The starting design is an antibody Fv that sits across a mostly helical face of its target, a chemoreceptor zinc-binding domain-containing protein from Rhodospirillales. Every structure and binding effect described here is computed, not measured.

Target: MIDISKARLVHLRWLLQLEKKIRHESAPALESCRTCELGKWIYSEALEKYSAYPEISFLEKRHRHFHETADILVKLFSERNFVEAEVALDELKRDSQDLIFMLTMFEYRYTGFNETS

Starting design: VH: EVQLVQSGAEVKKPGASVKVSCKASGYTFTRYLMHWVRQAPGQGLEWIGGILPREGVSKYRQKFQGRVTMTADTSTSTVYMELSSLRSEDTAVYYCARLEIRRKKKKVSTYFDVWGQGTLVTVSS VL: DVQVTQSPSSLSASVGDRVTITCRSSQSDPDYKDQNFISWYLHKPGKAPQLLIYENSKRASGVPDRFSGSGSGTDFTLTISSLQPEDFATYYCMQFWFGVVTFGQGTKVEIK

Numbering is sequential along each chain. Binder residues are marked VH or VL, and unmarked residues belong to the target.

CDR-H1 and CDR-H2 cover the target helix bearing Phe101, Thr104, Met105 and Tyr108, while CDR-H3 reaches Arg109, Tyr110 and the loop beyond. The VL loops gather around Pro54 and Phe58. Each design is built on and compared with the best so far, called the reference, which at first is the starting design.

VH Arg103 hydrogen-bonds to Asn114 and the backbone of Tyr108 and Arg109 and forms a salt bridge with Glu115, while VL Phe96 rests on Met105. What do VH R103Y and VL F96L do together?

Prediction: The design is inferior by the score. Neither new side chain can be placed reliably, so contacts offer no explanation, and either substitution could be responsible.

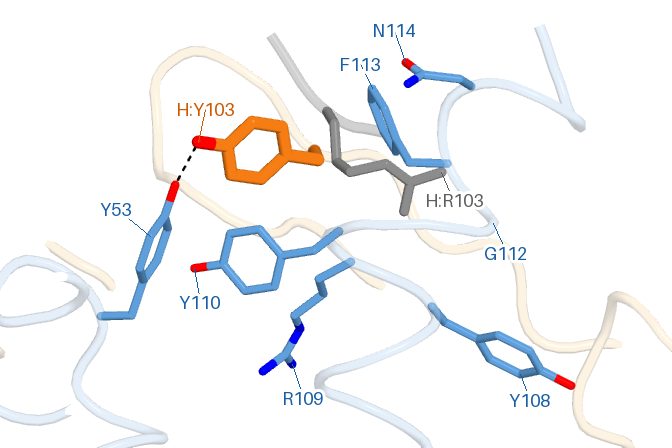
VH R103Y near Tyr108, Arg109 and Asn114, with the old side chain gray, the new one orange and target residues blue. Throughout, dashed lines are the polar contacts of just the one model drawn; the discussion ignores those that don't recur across predictions.

VL Trp97 touches Pro54, and VL Phe98 lies against Pro54, Glu55 and Phe58. How does a design with VL W97F and VL F98M compare?

Prediction: It is about level with the reference, which stays. VL Phe97 reaches both Pro54 and Phe58, while VL Met98 keeps Glu55 and Phe58 but loses Pro54. The loop seems to redistribute its packing over the same patch with no net gain.

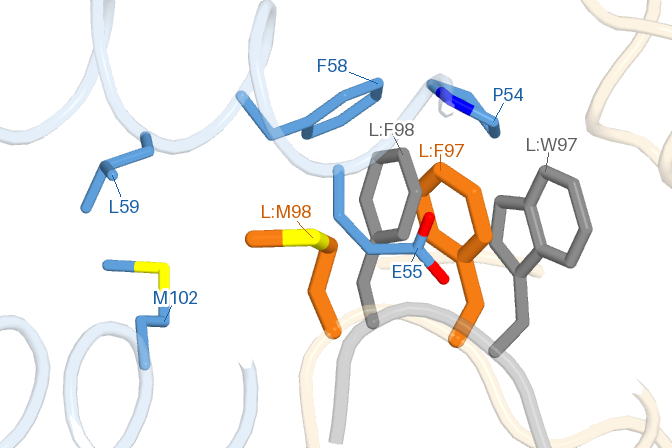
VL W97F and VL F98M beside Pro54, Glu55 and Phe58.

What happens when VL F98V alone replaces the ring that lies against Pro54, Glu55 and Phe58?

Prediction: Binding is predicted to improve greatly, and this design becomes the reference. VL Val98 touches the same residues, so the contacts alone do not explain the gain. A compact, branched side chain may fit against this helix with less crowding than a ring.

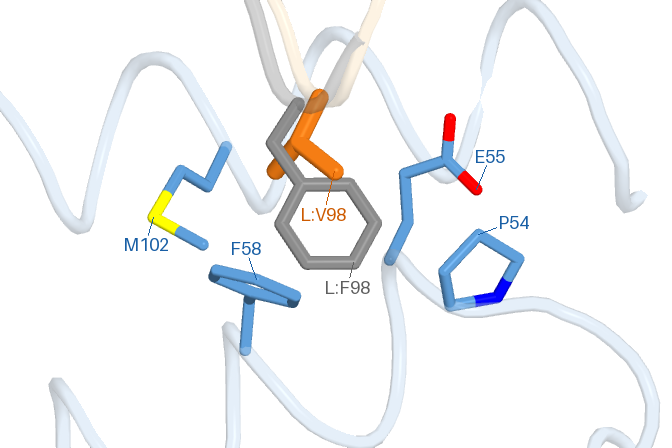
VL F98V with Pro54, Glu55, Phe58 and Met102.

VH Val57 sits on Ile100 and Phe101, and VL Phe96 now touches Met105 and Arg109. What follows from VH V57Y with VL F96V?

Prediction: The pair is far inferior by the score and is dropped. VH Tyr57 keeps Ile100 but trades Phe101 for Arg8, and VL Val96 makes no lasting contact. The salt bridge from VH Lys59 to Asp98 and the hydrogen bond from VH Thr110 to Arg109 also disappear. Excess bulk at one site, a gap at the other, or both may be the cause.

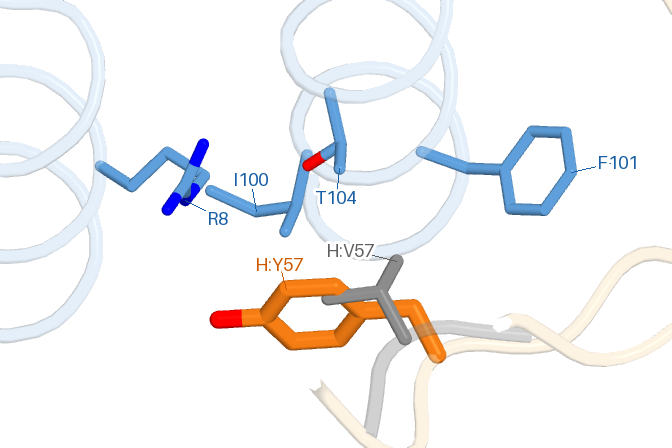
VH V57Y among Arg8, Ile100, Phe101 and Thr104.

VL Gly99 only grazes Phe101. What is the effect of VL G99P?

Prediction: It is predicted to impair binding severely, so glycine stays. VL Pro99 does pack against Phe101, and some contacts form elsewhere, including a salt bridge from VH Arg54 to Glu107, but VL Val98 loses Phe58. Proline restricts the backbone, and it probably disturbs a loop shape that glycine allows.

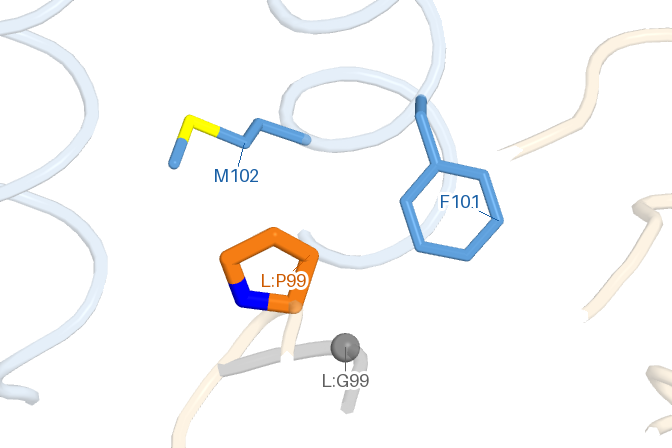
VL G99P next to Phe101 and Met102.

VH Leu33 contacts Met105 and Tyr108, while VH Lys59 pairs with Asp98 and leans on Phe101. How do VH L33P and VH K59V fare?

Prediction: By the score, the design is inferior to the reference. VH Pro33 retains only Tyr108, and VH Val59 retains Phe101 without the salt bridge. New contacts from VH Leu52 to Met105 and from VH Glu55 to Arg8 apparently fail to offset the lost charge pair, the backbone constraint of proline, or both.

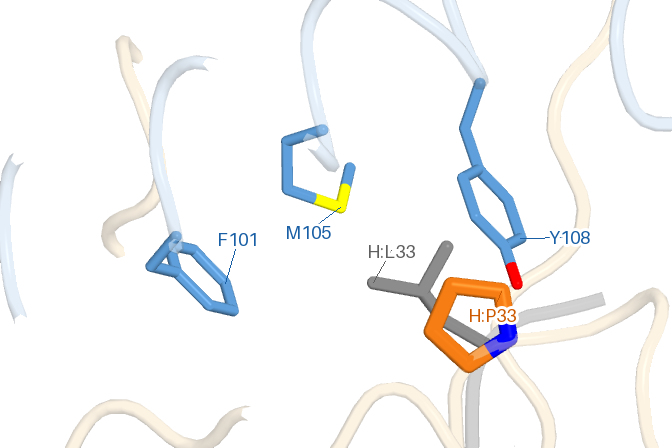
VH L33P facing Phe101, Met105 and Tyr108.

VL Tyr32 lies on Ala52 and Pro54. What does VL Y32E do?

Prediction: This substitution is predicted to impair binding sharply and is not kept. The model gives the glutamate no dependable position. A plausible reason is that alanine and proline offer a ring some nonpolar surface but give a carboxylate no charged partner.

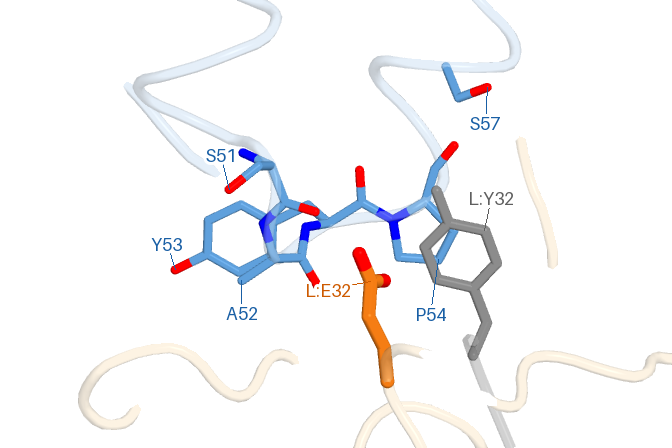
VL Y32E near Ala52, Tyr53 and Pro54.

Suppose the same ring on Ala52 and Pro54 is changed by VL Y32F, while VH V57L replaces the valine on Ile100 and Phe101. What is the result?

Prediction: Predicted binding is essentially unchanged, and the reference stands. Both residues keep their partners, with VL Phe32 adding Tyr53 and Ser57 and VH Leu57 adding Thr104. The tyrosine hydroxyl appears dispensable, and wider contact need not mean a better fit.

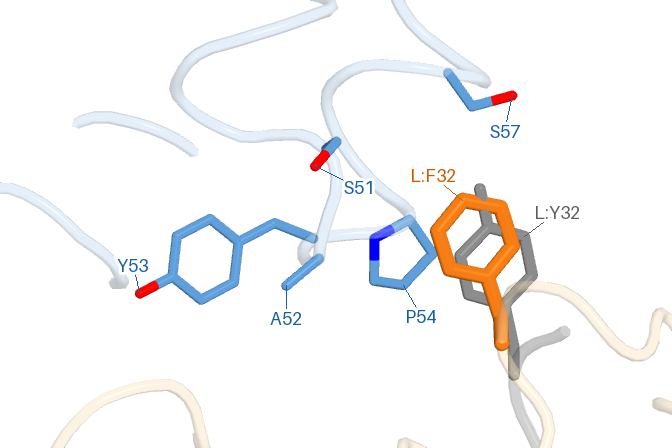
VL Y32F with Ala52, Tyr53, Pro54 and Ser57.

VH Leu52 meets Thr104 and Tyr108, and VH Ile101 meets Tyr108 and Arg109. What comes of making both aromatic, with VH L52F and VH I101W?

Prediction: The design is superior by the score, and both substitutions enter the reference. VH Phe52 spans Phe101, Thr104, Met105 and Tyr108, while VH Trp101 keeps the old partners and adds Asn114. VL Gln35 gains a hydrogen bond to the Ala52 backbone, although VH Leu33 loses Met105 and Tyr108. The broader rings likely cover the helix more fully, but their separate contributions are unknown.

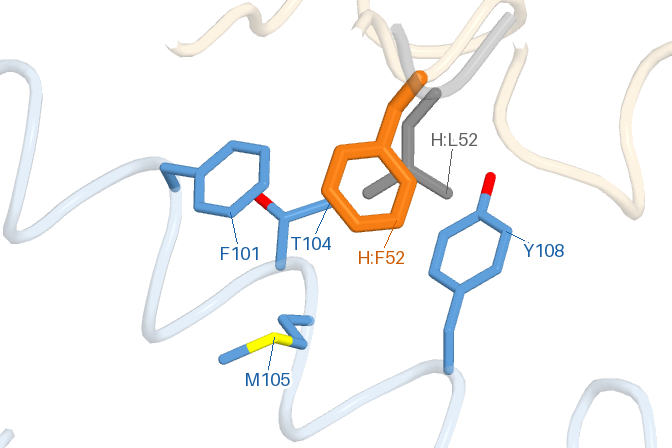
VH L52F against Phe101, Thr104, Met105 and Tyr108.

The backbone of VH Thr30 hydrogen-bonds to Tyr108, whereas VH Gly50 has no consistent contact with the target. Where do VH T30A and VH G50H leave the design?

Prediction: It is far inferior by the score and is set aside. Neither residue can be located with confidence, so any reason is tentative. Alanine could in principle still make a backbone hydrogen bond, whereas histidine may need room that a glycine site lacks.

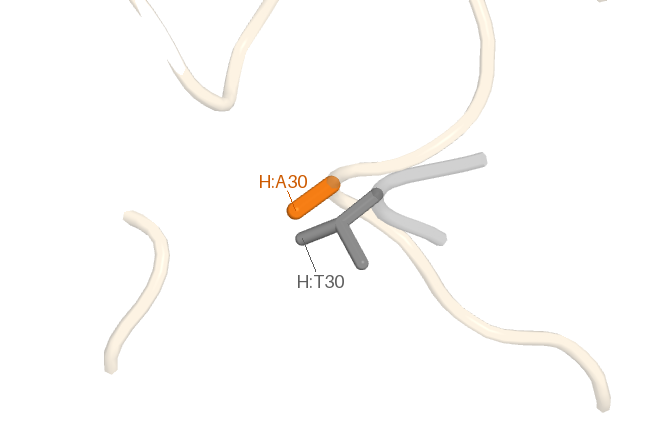
VH T30A, with no target residue near enough to be drawn.

VH Arg103 now hydrogen-bonds to the Arg109 backbone, touches Tyr110 and pairs with Glu115, and VL Phe96 contacts Met105 and Arg109. What do VH R103D and VL F96W change?

Prediction: The score hardly moves, and neither is adopted. VH Asp103 merely brushes Arg109, and VL Trp96 keeps Met105. The arginine's polar contacts may be worth little, perhaps because water competes for them, though the two substitutions could also offset each other.

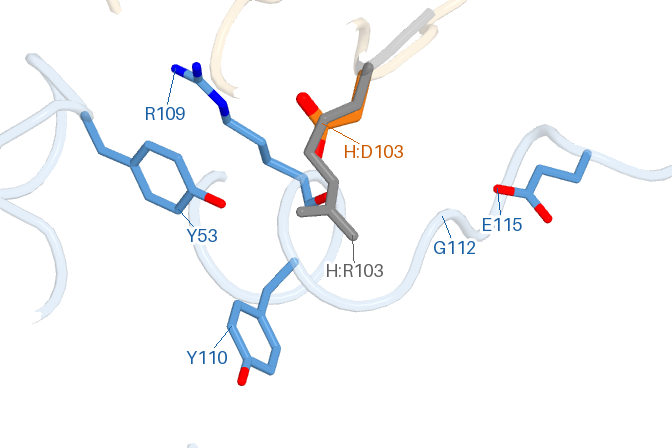
VH R103D near Arg109, Tyr110 and Glu115.

VH Phe52 covers Phe101, Thr104, Met105 and Tyr108, and VL Trp97 rests on Pro54. How does the design respond to VH F52S and VL W97L?

Prediction: The pair is predicted to impair binding greatly, leaving the reference in place. VH Ser52 offers only a hydrogen bond to Tyr108, and VL Leu97 shifts from Pro54 to Phe58. VH Leu33 regains Met105 and Tyr108, but that probably cannot replace the aromatic surface removed.

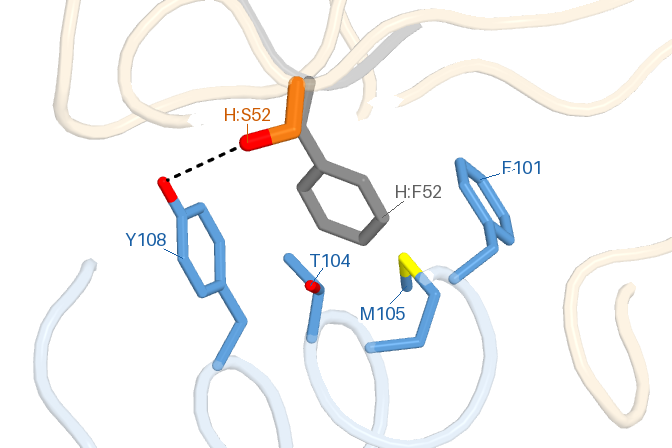
VH F52S with Phe101, Thr104, Met105 and Tyr108.

VH Leu33 now makes only glancing contact with Phe101, and VL Asp31 has no regular partner on the target. What about VH L33M with VL D31K?

Prediction: Together they are predicted to improve binding, and both are carried forward. VH Met33 settles against Phe101, while VL Lys31 just skims Ser51. Methionine's longer, flexible chain may reach the ring more easily, although the charge reversal could contribute too.

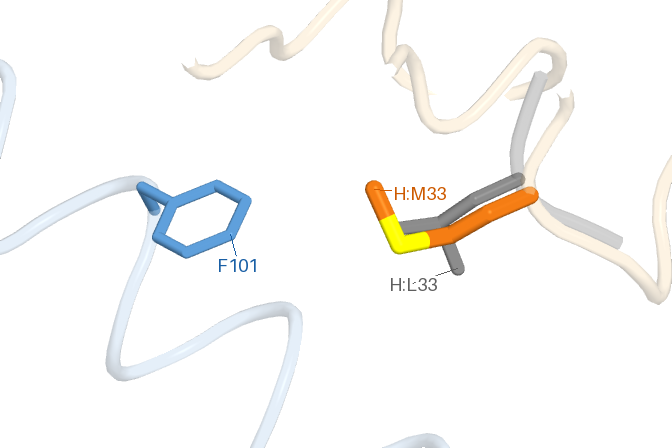
VH L33M beside Phe101.

VH Phe52 still spans the helix from Phe101 to Tyr108, and the backbone of VH Lys105 hydrogen-bonds to Tyr53. What is expected of VH F52N and VH K105F?

Prediction: The result is far inferior by the score and is discarded. The modelled placement is too uncertain to assign contacts. As with serine, a small polar residue at VH position 52 may leave the helix poorly covered, but neither design tests that substitution alone.

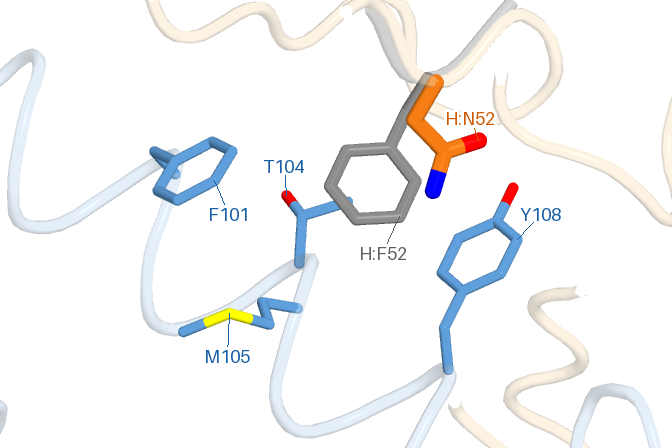
VH F52N laid onto the reference's pose, with Phe101, Thr104, Met105 and Tyr108.

VH Val57 contacts Ile100 and Phe101, and VL Trp97 contacts Pro54. How do VH V57W and VL W97Y compare with the reference?

Prediction: They are predicted to impair binding and are not retained. VH Trp57 touches Leu12, Ile100 and Thr104 but leaves Phe101, and VL Tyr97 touches Pro54 and Phe58. VH Trp101 also exchanges Tyr108 for Met105. Tyrosine at VH position 57 lost Phe101 as well, suggesting that large rings fit this site poorly.

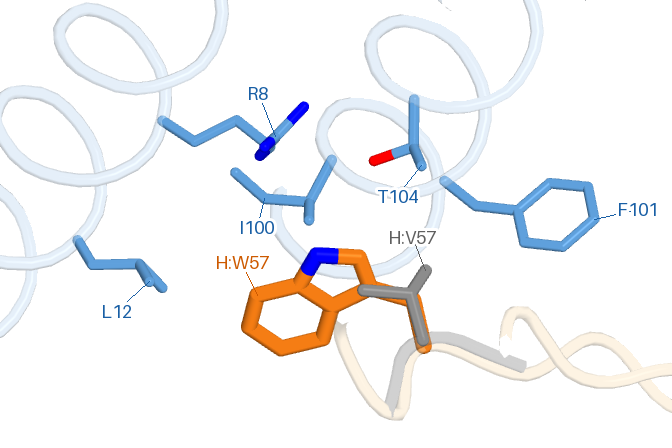
VH V57W among Leu12, Ile100, Phe101 and Thr104.

VH Thr110 hydrogen-bonds to Arg109, and VL Trp97 remains on Pro54. What happens with VH T110D and VL W97F?

Prediction: The design roughly ties with the reference, which is kept. VH Asp110 forms a salt bridge with Arg109, and VL Phe97 meets Pro54 and Phe58. The cost of stripping water from the aspartate may cancel the benefit of pairing the charges.

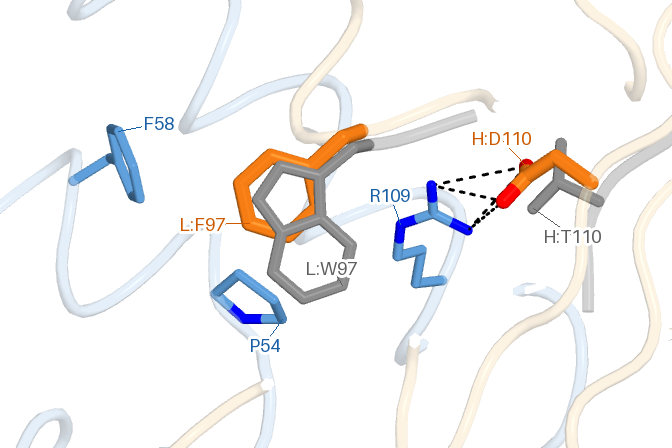
VH T110D and VL W97F with Arg109, Pro54 and Phe58.

VH Arg103 now lies against Tyr110 and hydrogen-bonds to its backbone. What results from VH R103Y when VL W97Y also replaces the tryptophan on Pro54?

Prediction: Computed binding stays about the same, and the reference is unchanged. VH Tyr103 hydrogen-bonds to the Arg109 backbone and touches Arg109 and Glu115, while VL Tyr97 covers Pro54 and Phe58. Both sites appear tolerant. This casts suspicion on VL F96L in the earlier design containing VH R103Y, although the reference has since changed.

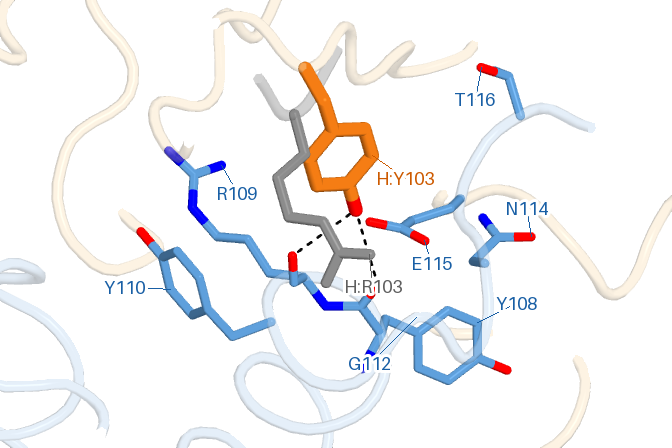
VH R103Y alongside Arg109, Tyr110 and Glu115.

The best design overall carries VH L33M, VH L52F, VH I101W, VL D31K and VL F98V. It is far superior to the starting design by the score, and its interface is modelled with confidence.

Final design: VH: EVQLVQSGAEVKKPGASVKVSCKASGYTFTRYMMHWVRQAPGQGLEWIGGIFPREGVSKYRQKFQGRVTMTADTSTSTVYMELSSLRSEDTAVYYCARLEWRRKKKKVSTYFDVWGQGTLVTVSS VL: DVQVTQSPSSLSASVGDRVTITCRSSQSDPKYKDQNFISWYLHKPGKAPQLLIYENSKRASGVPDRFSGSGSGTDFTLTISSLQPEDFATYYCMQFWVGVVTFGQGTKVEIK

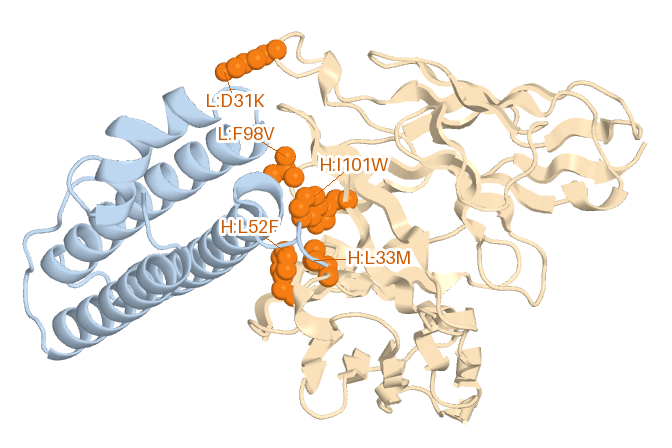
The whole final complex, with the target pale blue, the binder pale orange and side chains that differ from the start as orange spheres.

Against this target, the predictions favor close nonpolar coverage of the helix from Ile100 to Arg109. VH Phe52 spans its middle, VH Trp101 lies on Tyr108 and Arg109, and VH Met33 reaches Phe101, though each arrived with a second substitution. Around them, the preference appears to be for valine or leucine at VH position 57 and an aromatic ring on Met105 at VL position 96. VH Lys59 supplies a charged partner for Asp98, and either threonine or aspartate at VH position 110 serves Arg109.

On the patch around Pro54 and Phe58, single substitutions give the clearest evidence, favoring compact valine at VL position 98, glycine over proline at VL position 99 and a ring over an acid at VL position 32. VL position 97 seems to accept any of tryptophan, phenylalanine and tyrosine, and on the target's far loop VH position 103 tolerates quite different side chains.

The predictions argue most directly against VL G99P and VL Y32E. With the doubt that attends paired substitutions, they also disfavor small polar residues at VH position 52, large rings at VH position 57, aliphatic residues at VL position 96, histidine at VH position 50, and proline at VH position 33 combined with loss of the salt bridge to Asp98.